The target is a cupin from Microbacterium.

Target sequence: MREYITTPGRGPRLHRHPYAETFVIHHGRALFTVGEEQVVGVGGQILVVPSLVTHRFEVLDGGTYEATHVHASDRFITEWLE

Starting nanobody (VHH), numbered sequentially: QVQLVESGGGLVQPGGSLRLSCVASGFTFSNYIVNWFRQAPGKEREFVAGVLSLGDITYYADSVKGRFTVSRDDAKNTVYLQMNSLKPEDTGVYYCKRRELGSPTGLWGQGTQVTVSS

Structure prediction before any mutation:
């Protein structure tokens, strides 16, 4: 799924999937919370969140967040924790 | 009254250094992000660097990575931008913006002029 998010602070609530999710970041930057750790993902990076690891992100200032989010599943399955 | 005041700008030769300060007053939020932006004459405001209130997480625009360092001193409610190896293309008005994490809106300072003359 290709994502385009322009508004700083936007992003999904804390959640997890029973499969891995890969974030291929083309442009911009976002603050990812993965488990209890935080990391800033920027254009040119690939982030992999393992199965059942809780995560969220929010877009940071400095341009449009453009990414491809790859779900390692033939269907979307999401457990919301917030 | 909530305010952000930038200082430390000036005239410097290429290759030189400057340290900018962004002093915050009138708010005590523990979860915030401070970004530095700059605007060159005739151009749009562009992102430079950012720092989060927790974990000292920092991030930079590609054009300044390795030359600029953002840091913070919570006791002084101050965020710093150390600018080394300055180039003429770094010329512009430097602004800080502070917002809470999760919020799209924030507060801008008035800016400080940085001029790198060749």
């Amino acid at each position: 799924m290709r994502e385009y998010i322009t508004t700083p602070g936007r992003g999904p609530r804390l959640h997890r999937h029973p499969y891995a999710e890969t974030f291929v970041i083309h442009h911009g930057r976002a603050l990812f919370t993965v488990g209890e750790e935080q990391v800033v993902g920027v254009g040119g990076q690939i982030l992999v969140v393992p199965s059942l690891v809780t995560h969220r992100f929010e877009v940071l200032d400095g341009g449009t967040y453009e990414a491809t989010h790859v779900h390692a599943s033939d269907r979307f399955i999401t457990e919301w924790l917030e | 009254q909530v305010q952000l005041v930038e200082s430390g700008g000036g005239l410097v030769q290429p290759g030189g250094s400057l340290r900018l300060s962004c002093v915050a007053s009138g708010f005590t939020f523990s979860n915030y992000i401070v970004n530095w932006f700059r605007q060159a004459p005739g151009k749009e405001r562009e992102f430079v660097a950012g720092v989060l209130s927790l974990g000292d997480i920092t991030y930079y625009a590609d054009s300044v990575k390795g030359r600029f360092t953002v840091s913070r001193d919570d006791a002084k409610n101050t965020v710093y931008l150390q600018m080394n190896s300055l180039k003429p293309e770094d010329t512009g008005v430097y602004y800080c913006k502070r917002r809470e994490l999760g919020s799209p809106t924030g507060l801008w300072g008035q800016g400080t002029q940085v001029t790198v003359s060749s």

Nothing here is measured experimentally; structures and binding effects alike are computational predictions.

The first candidate carries R99T: a worse binder, by prediction. In the binder's CDR3, Arg99 rests against target Pro8 and forms salt bridges with Glu58 and Asp61. The variant cannot be placed reliably on the target, but short, neutral threonine presumably forfeits that charge pairing. The starting design remains the incumbent.

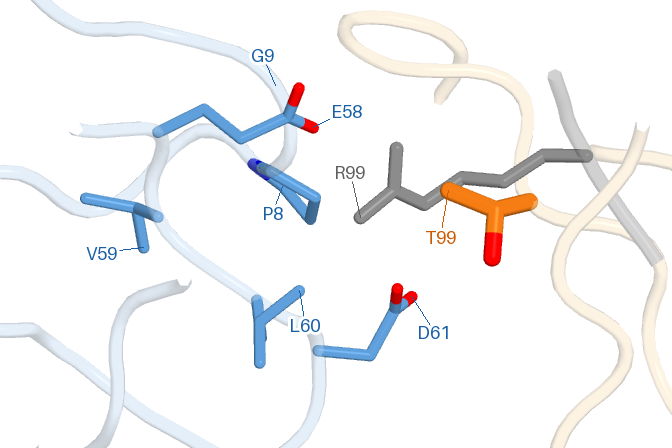
R99T overlaid on the incumbent's pose near Pro8, Glu58 and Asp61, with the old side chain gray, the new one orange and target residues blue. Here and below, any dashes link polar atoms that lie close in one sampled model; some don't hold up in repeat predictions, and the text doesn't count them.

In silico, the Y59F variant's affinity declines relative to the incumbent. Tyr59, in CDR2, lies against target Arg29, Val40 and Leu60. Phenylalanine keeps the ring and drops only the hydroxyl, which suggests that this group matters. With no hydrogen bond identified for it and no dependable pose for the variant, its role stays unexplained.

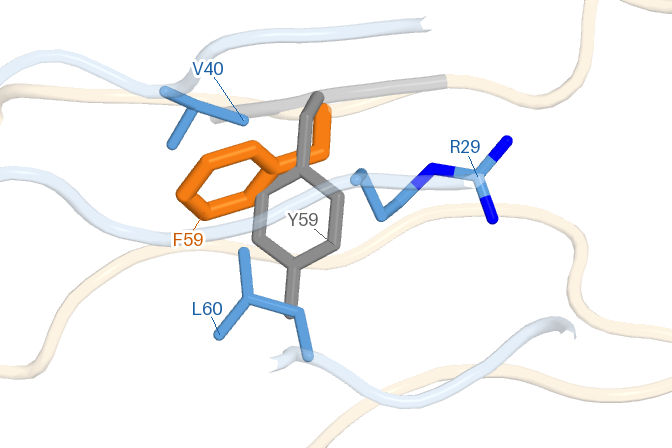
Y59F overlaid on the incumbent's pose beside target Arg29, Val40 and Leu60.

Calculations indicate that G102F disfavors complex formation with the target. Gly102 in CDR3 makes a backbone hydrogen bond to target Glu58. The variant's binding geometry is uncertain, but a bulky ring may hinder the close approach or loop shape that glycine allows.

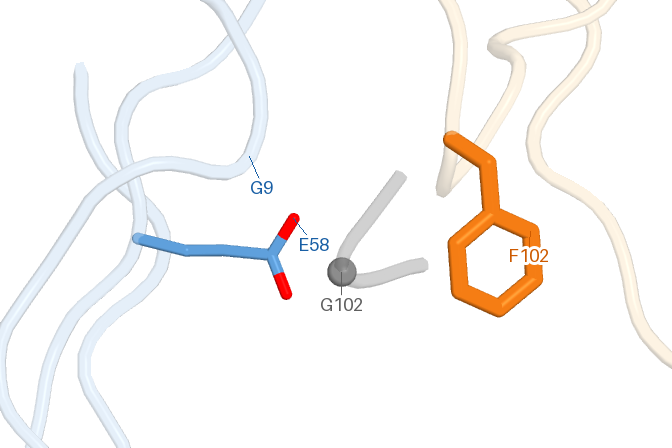
G102F overlaid on the incumbent's pose near target Gly9 and Glu58.

Next is I57L: a better binder in the model. Ile57 in CDR2 touches target Gln38, whereas leucine reaches Val40 as well. Moving the side chain's branch one carbon outward probably fits the same hydrophobic bulk more closely to this target strand. This candidate becomes the incumbent.

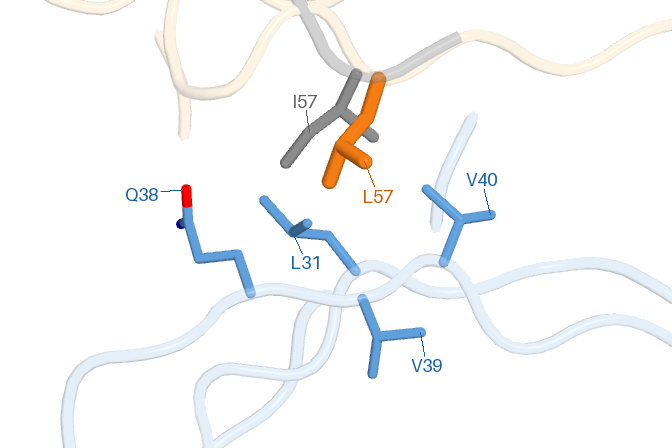
I57L with target Leu31, Gln38, Val39 and Val40.

The T105D variant's computed affinity falls far below the incumbent's. Thr105 in CDR3 has no persistent contact with the target, and the variant yields no trustworthy pose, so contacts do not explain the loss. An added negative charge may be unwelcome on a loop that binds the target's acidic Glu58 and Asp61.

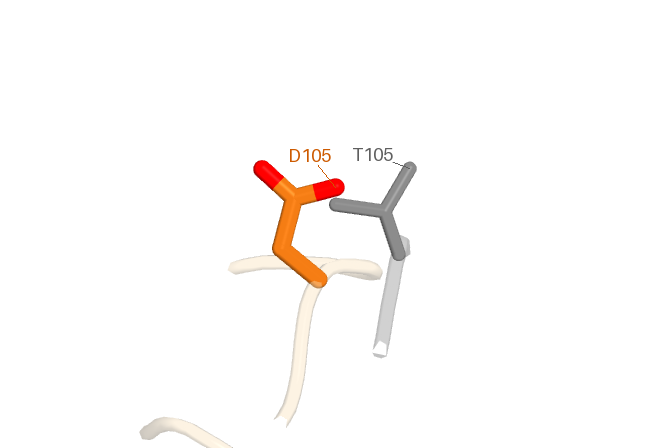
T105D, with no target residue near enough to draw.

According to the calculations, I33E strongly disfavors complex formation. Ile33 in CDR1 only grazes target Glu58 and Leu60, and no reliable arrangement emerges for glutamate. A carboxylate here would plausibly be repelled by the first and make a poor neighbor for the hydrophobic second.

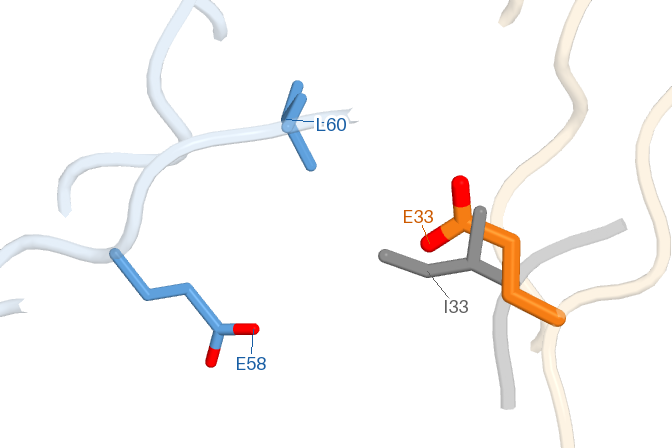
I33E with target Glu58 and Leu60.

Returning to CDR3 gives G102R: a much worse binder, as predicted by the model. Arginine might seem a natural partner for target Glu58, but Gly102 engages that residue through a backbone hydrogen bond, and the variant finds no convincing pose. Together with G102F, this suggests that the position needs smallness or glycine's backbone freedom.

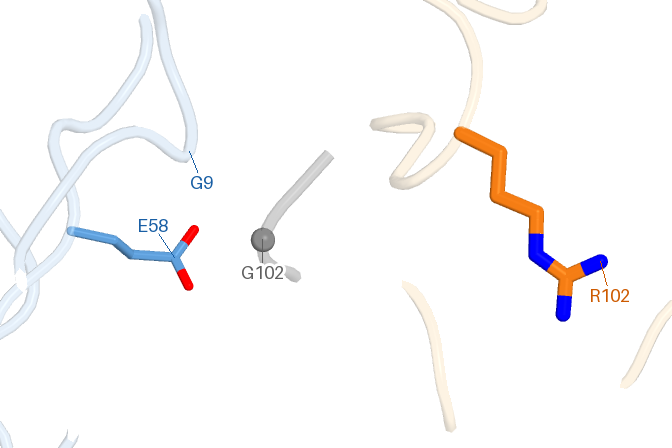
G102R overlaid on the incumbent's pose near target Gly9 and Glu58.

In silico, the L52V variant's affinity improves over the incumbent. Leu52 in CDR2 meets target Leu31; valine keeps that contact and adds Leu60. The shorter, beta-branched side chain may settle more easily against these hydrophobic residues. L52V joins I57L in the incumbent.

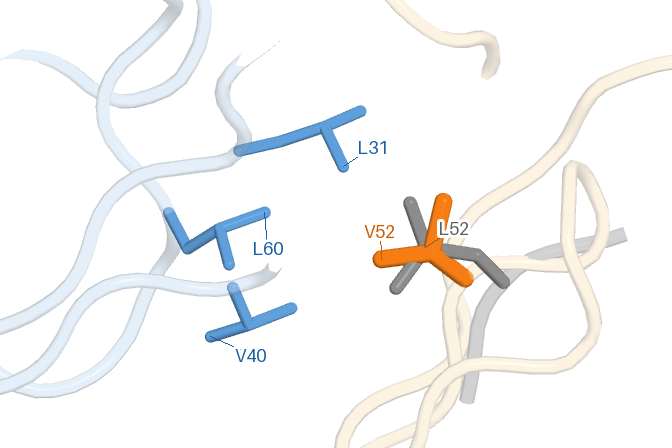
L52V with target Leu31, Val40 and Leu60.

Calculations indicate that N35T favors complex formation. Asn35 in CDR1 touches target Asp61 and hydrogen-bonds to it; threonine keeps the contact without the bond. Elsewhere, binder Phe37 gains packing against target Gly62 and binder Arg99 against Asp61, while binder Val52 loses Leu60. A snugger fit around the target's Asp61 loop may outweigh the losses. N35T is carried forward too.

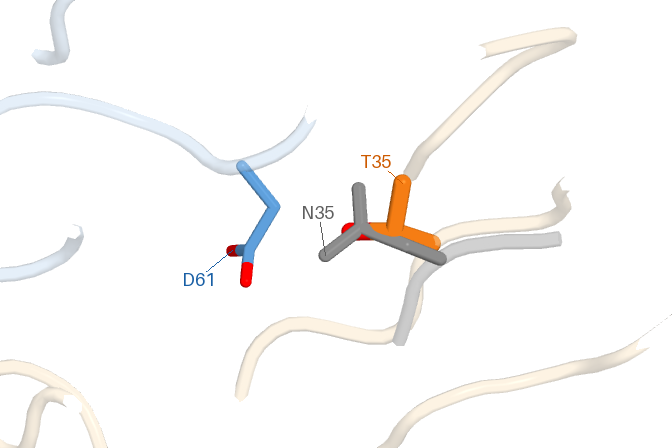
N35T with target Asp61.

Then comes Y59R: a far worse binder, by prediction. The binder's Tyr59 spans target Arg29, Val40 and Leu60. The variant cannot be positioned with confidence, but arginine would remove the aromatic surface and bring positive charge toward Arg29. Since phenylalanine also falls short, both ring and hydroxyl appear useful.

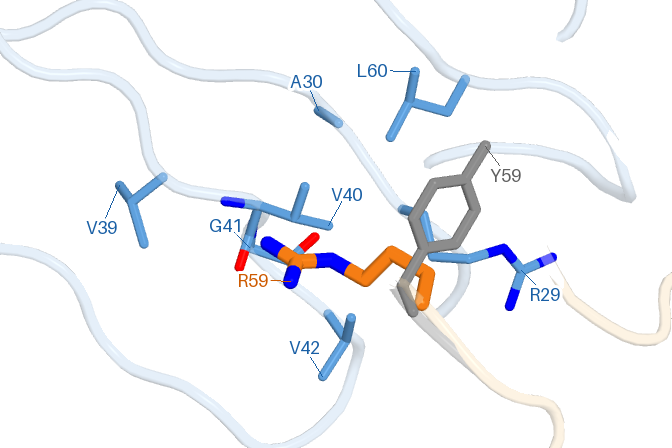
Y59R overlaid on the incumbent's pose, with target residues including Arg29, Val40 and Leu60.

The L54V variant's modelled affinity is on par with the incumbent's. At this CDR2 position, leucine and valine both lean on target Gln38, so the smaller side chain seems to do the same job. The incumbent keeps Leu54.

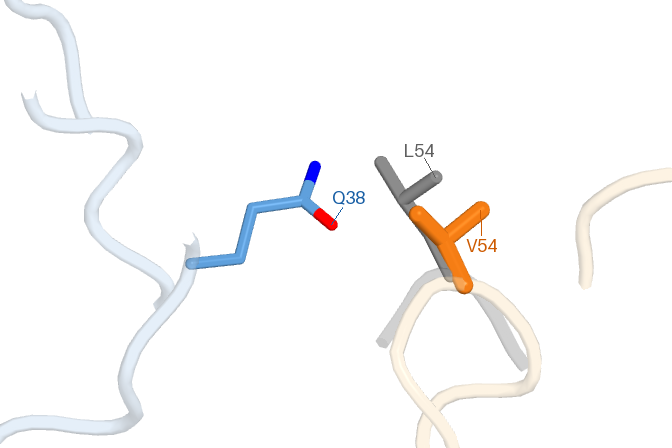
L54V with target Gln38.

In the calculations, T35E strongly disfavors the complex. Like the binder's Thr35, glutamate touches target Asp61, and it adds a hydrogen bond to that residue's backbone. However, it also brings like charges together, and the packing gained by binder Phe37 and Arg99 with N35T disappears. Repulsion and a poorer fit probably cost more than the bond returns.

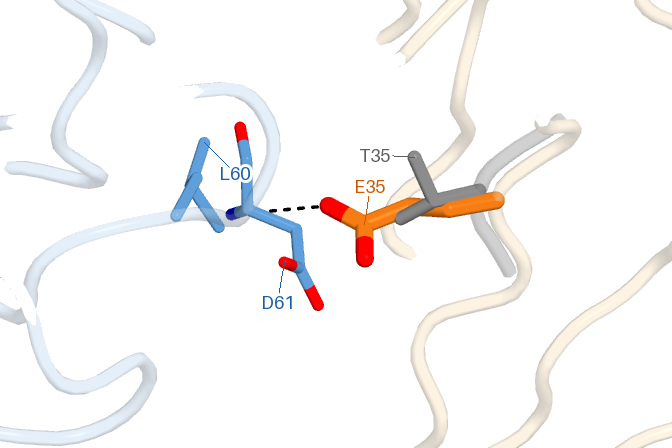
T35E with target Leu60 and Asp61.

Another CDR2 candidate carries L54M: a worse binder in the model. Methionine meets target Gln38 just as leucine does, so the contacts offer no explanation. One possibility is that its flexible, unbranched chain costs more to immobilize than either leucine or valine.

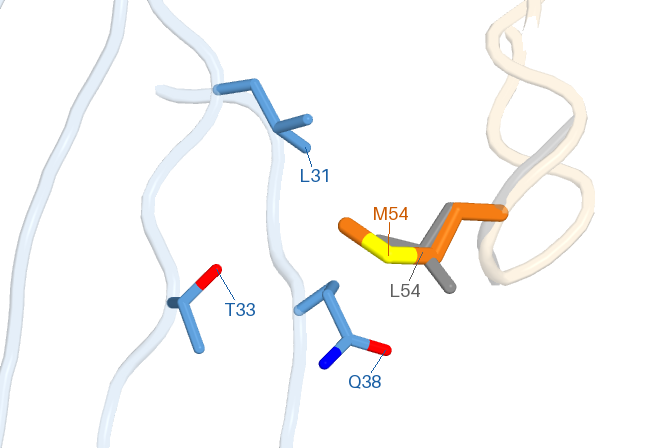
L54M with target Leu31, Thr33 and Gln38.

In silico, the T35S variant's affinity declines relative to the incumbent. Serine keeps the contact with target Asp61 and restores a hydrogen bond to it. Binder Phe47 also gains contact with Asp61, and binder Tyr60 a backbone hydrogen bond to target Arg29. Yet the binder again loses the packing of Phe37 against Gly62 and of Arg99 against Asp61. Threonine's methyl-bearing branch, absent from serine, asparagine and glutamate, may support a fit worth more than those bonds.

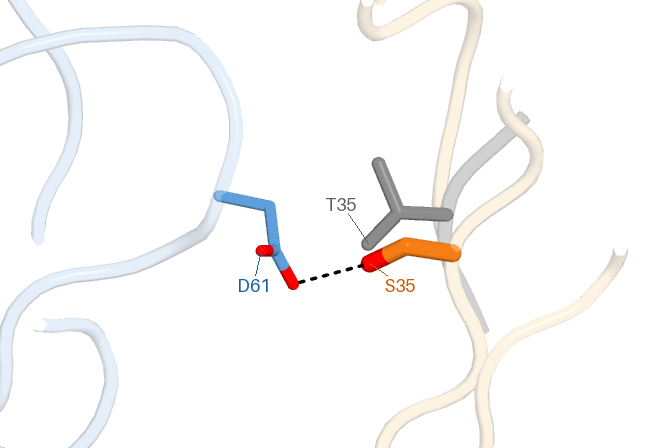
T35S with target Asp61.

Calculations indicate that L57M strongly disfavors complex formation. The incumbent's Leu57 now lies along target Gln38, Val39 and Val40. Methionine keeps these and adds Leu31, while binder Val52 regains target Leu60, so the contacts do not account for the decline. As isoleucine also trails leucine, precise shape seems to matter more than reach.

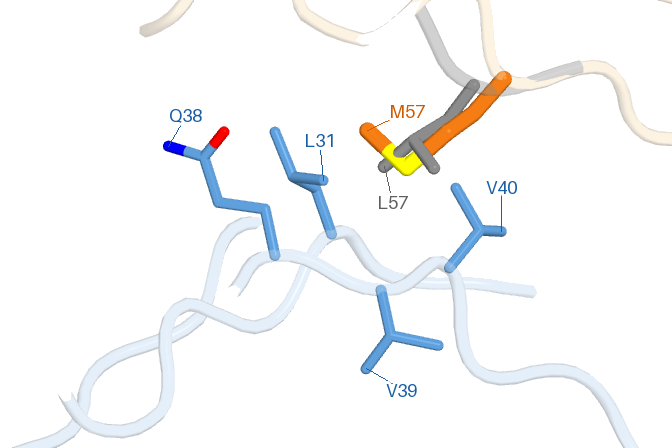
L57M with target Leu31, Gln38, Val39 and Val40.

The current incumbent then receives R99T: a far worse binder, by prediction. Arg99 touches target Pro8 and Asp61 and forms salt bridges with Glu58 and Asp61, whereas threonine holds no lasting contact. Binder Thr35 also loses Asp61, and binder Val52 loses target Leu31, suggesting that the arginine helps seat the other loops.

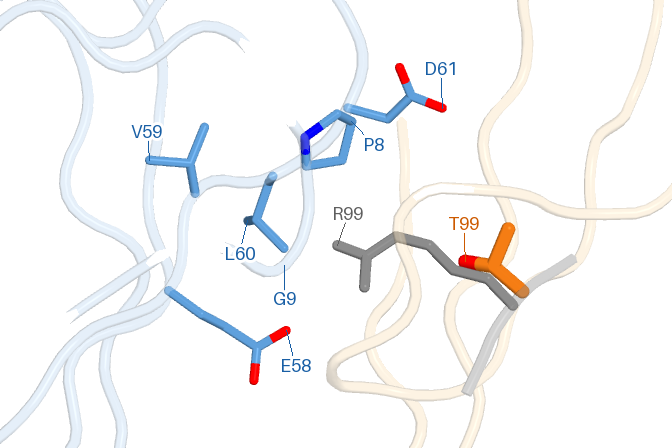
R99T with target residues including Pro8, Glu58 and Asp61.

The best design overall is N35T/L52V/I57L. It is predicted to bind far better than the starting nanobody, with moderate confidence in the modelled interface.

Final sequence: QVQLVESGGGLVQPGGSLRLSCVASGFTFSNYIVTWFRQAPGKEREFVAGVVSLGDLTYYADSVKGRFTVSRDDAKNTVYLQMNSLKPEDTGVYYCKRRELGSPTGLWGQGTQVTVSS

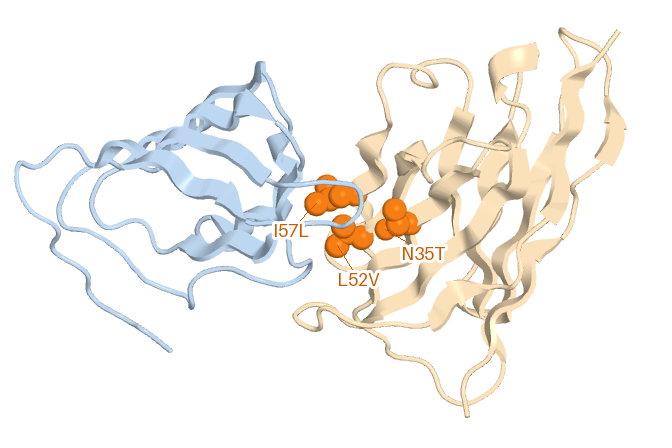
The whole final complex, with the target pale blue, the binder pale orange and the N35T/L52V/I57L side chains as orange spheres.

Against this target, the predictions favor positive charge facing the acidic patch: binder Arg99 pairs with target Glu58 and Asp61, and the unedited binder Lys97 also pairs with Asp61. Beside that aspartate they prefer threonine at binder position 35, even over residues that hydrogen-bond to it. Glycine suits binder position 102, where the bond to Glu58 is a backbone one. Framework Phe37 and Phe47, also unedited, cover target Gly62.

Along the target strands bearing Leu31 and Gln38 to Val40, the predictions favor branched hydrophobic side chains in CDR2: valine at 52, leucine at 57, and either at 54. Tyrosine at 59 completes this surface against target Arg29, Val40 and Leu60. They argue against acidic residues at binder positions 33, 35 and 105, bulk at 102, methionine at 54 or 57, and giving up Tyr59 or Arg99. An extra contact or hydrogen bond does not by itself improve predicted binding; shape and charge appear to matter more.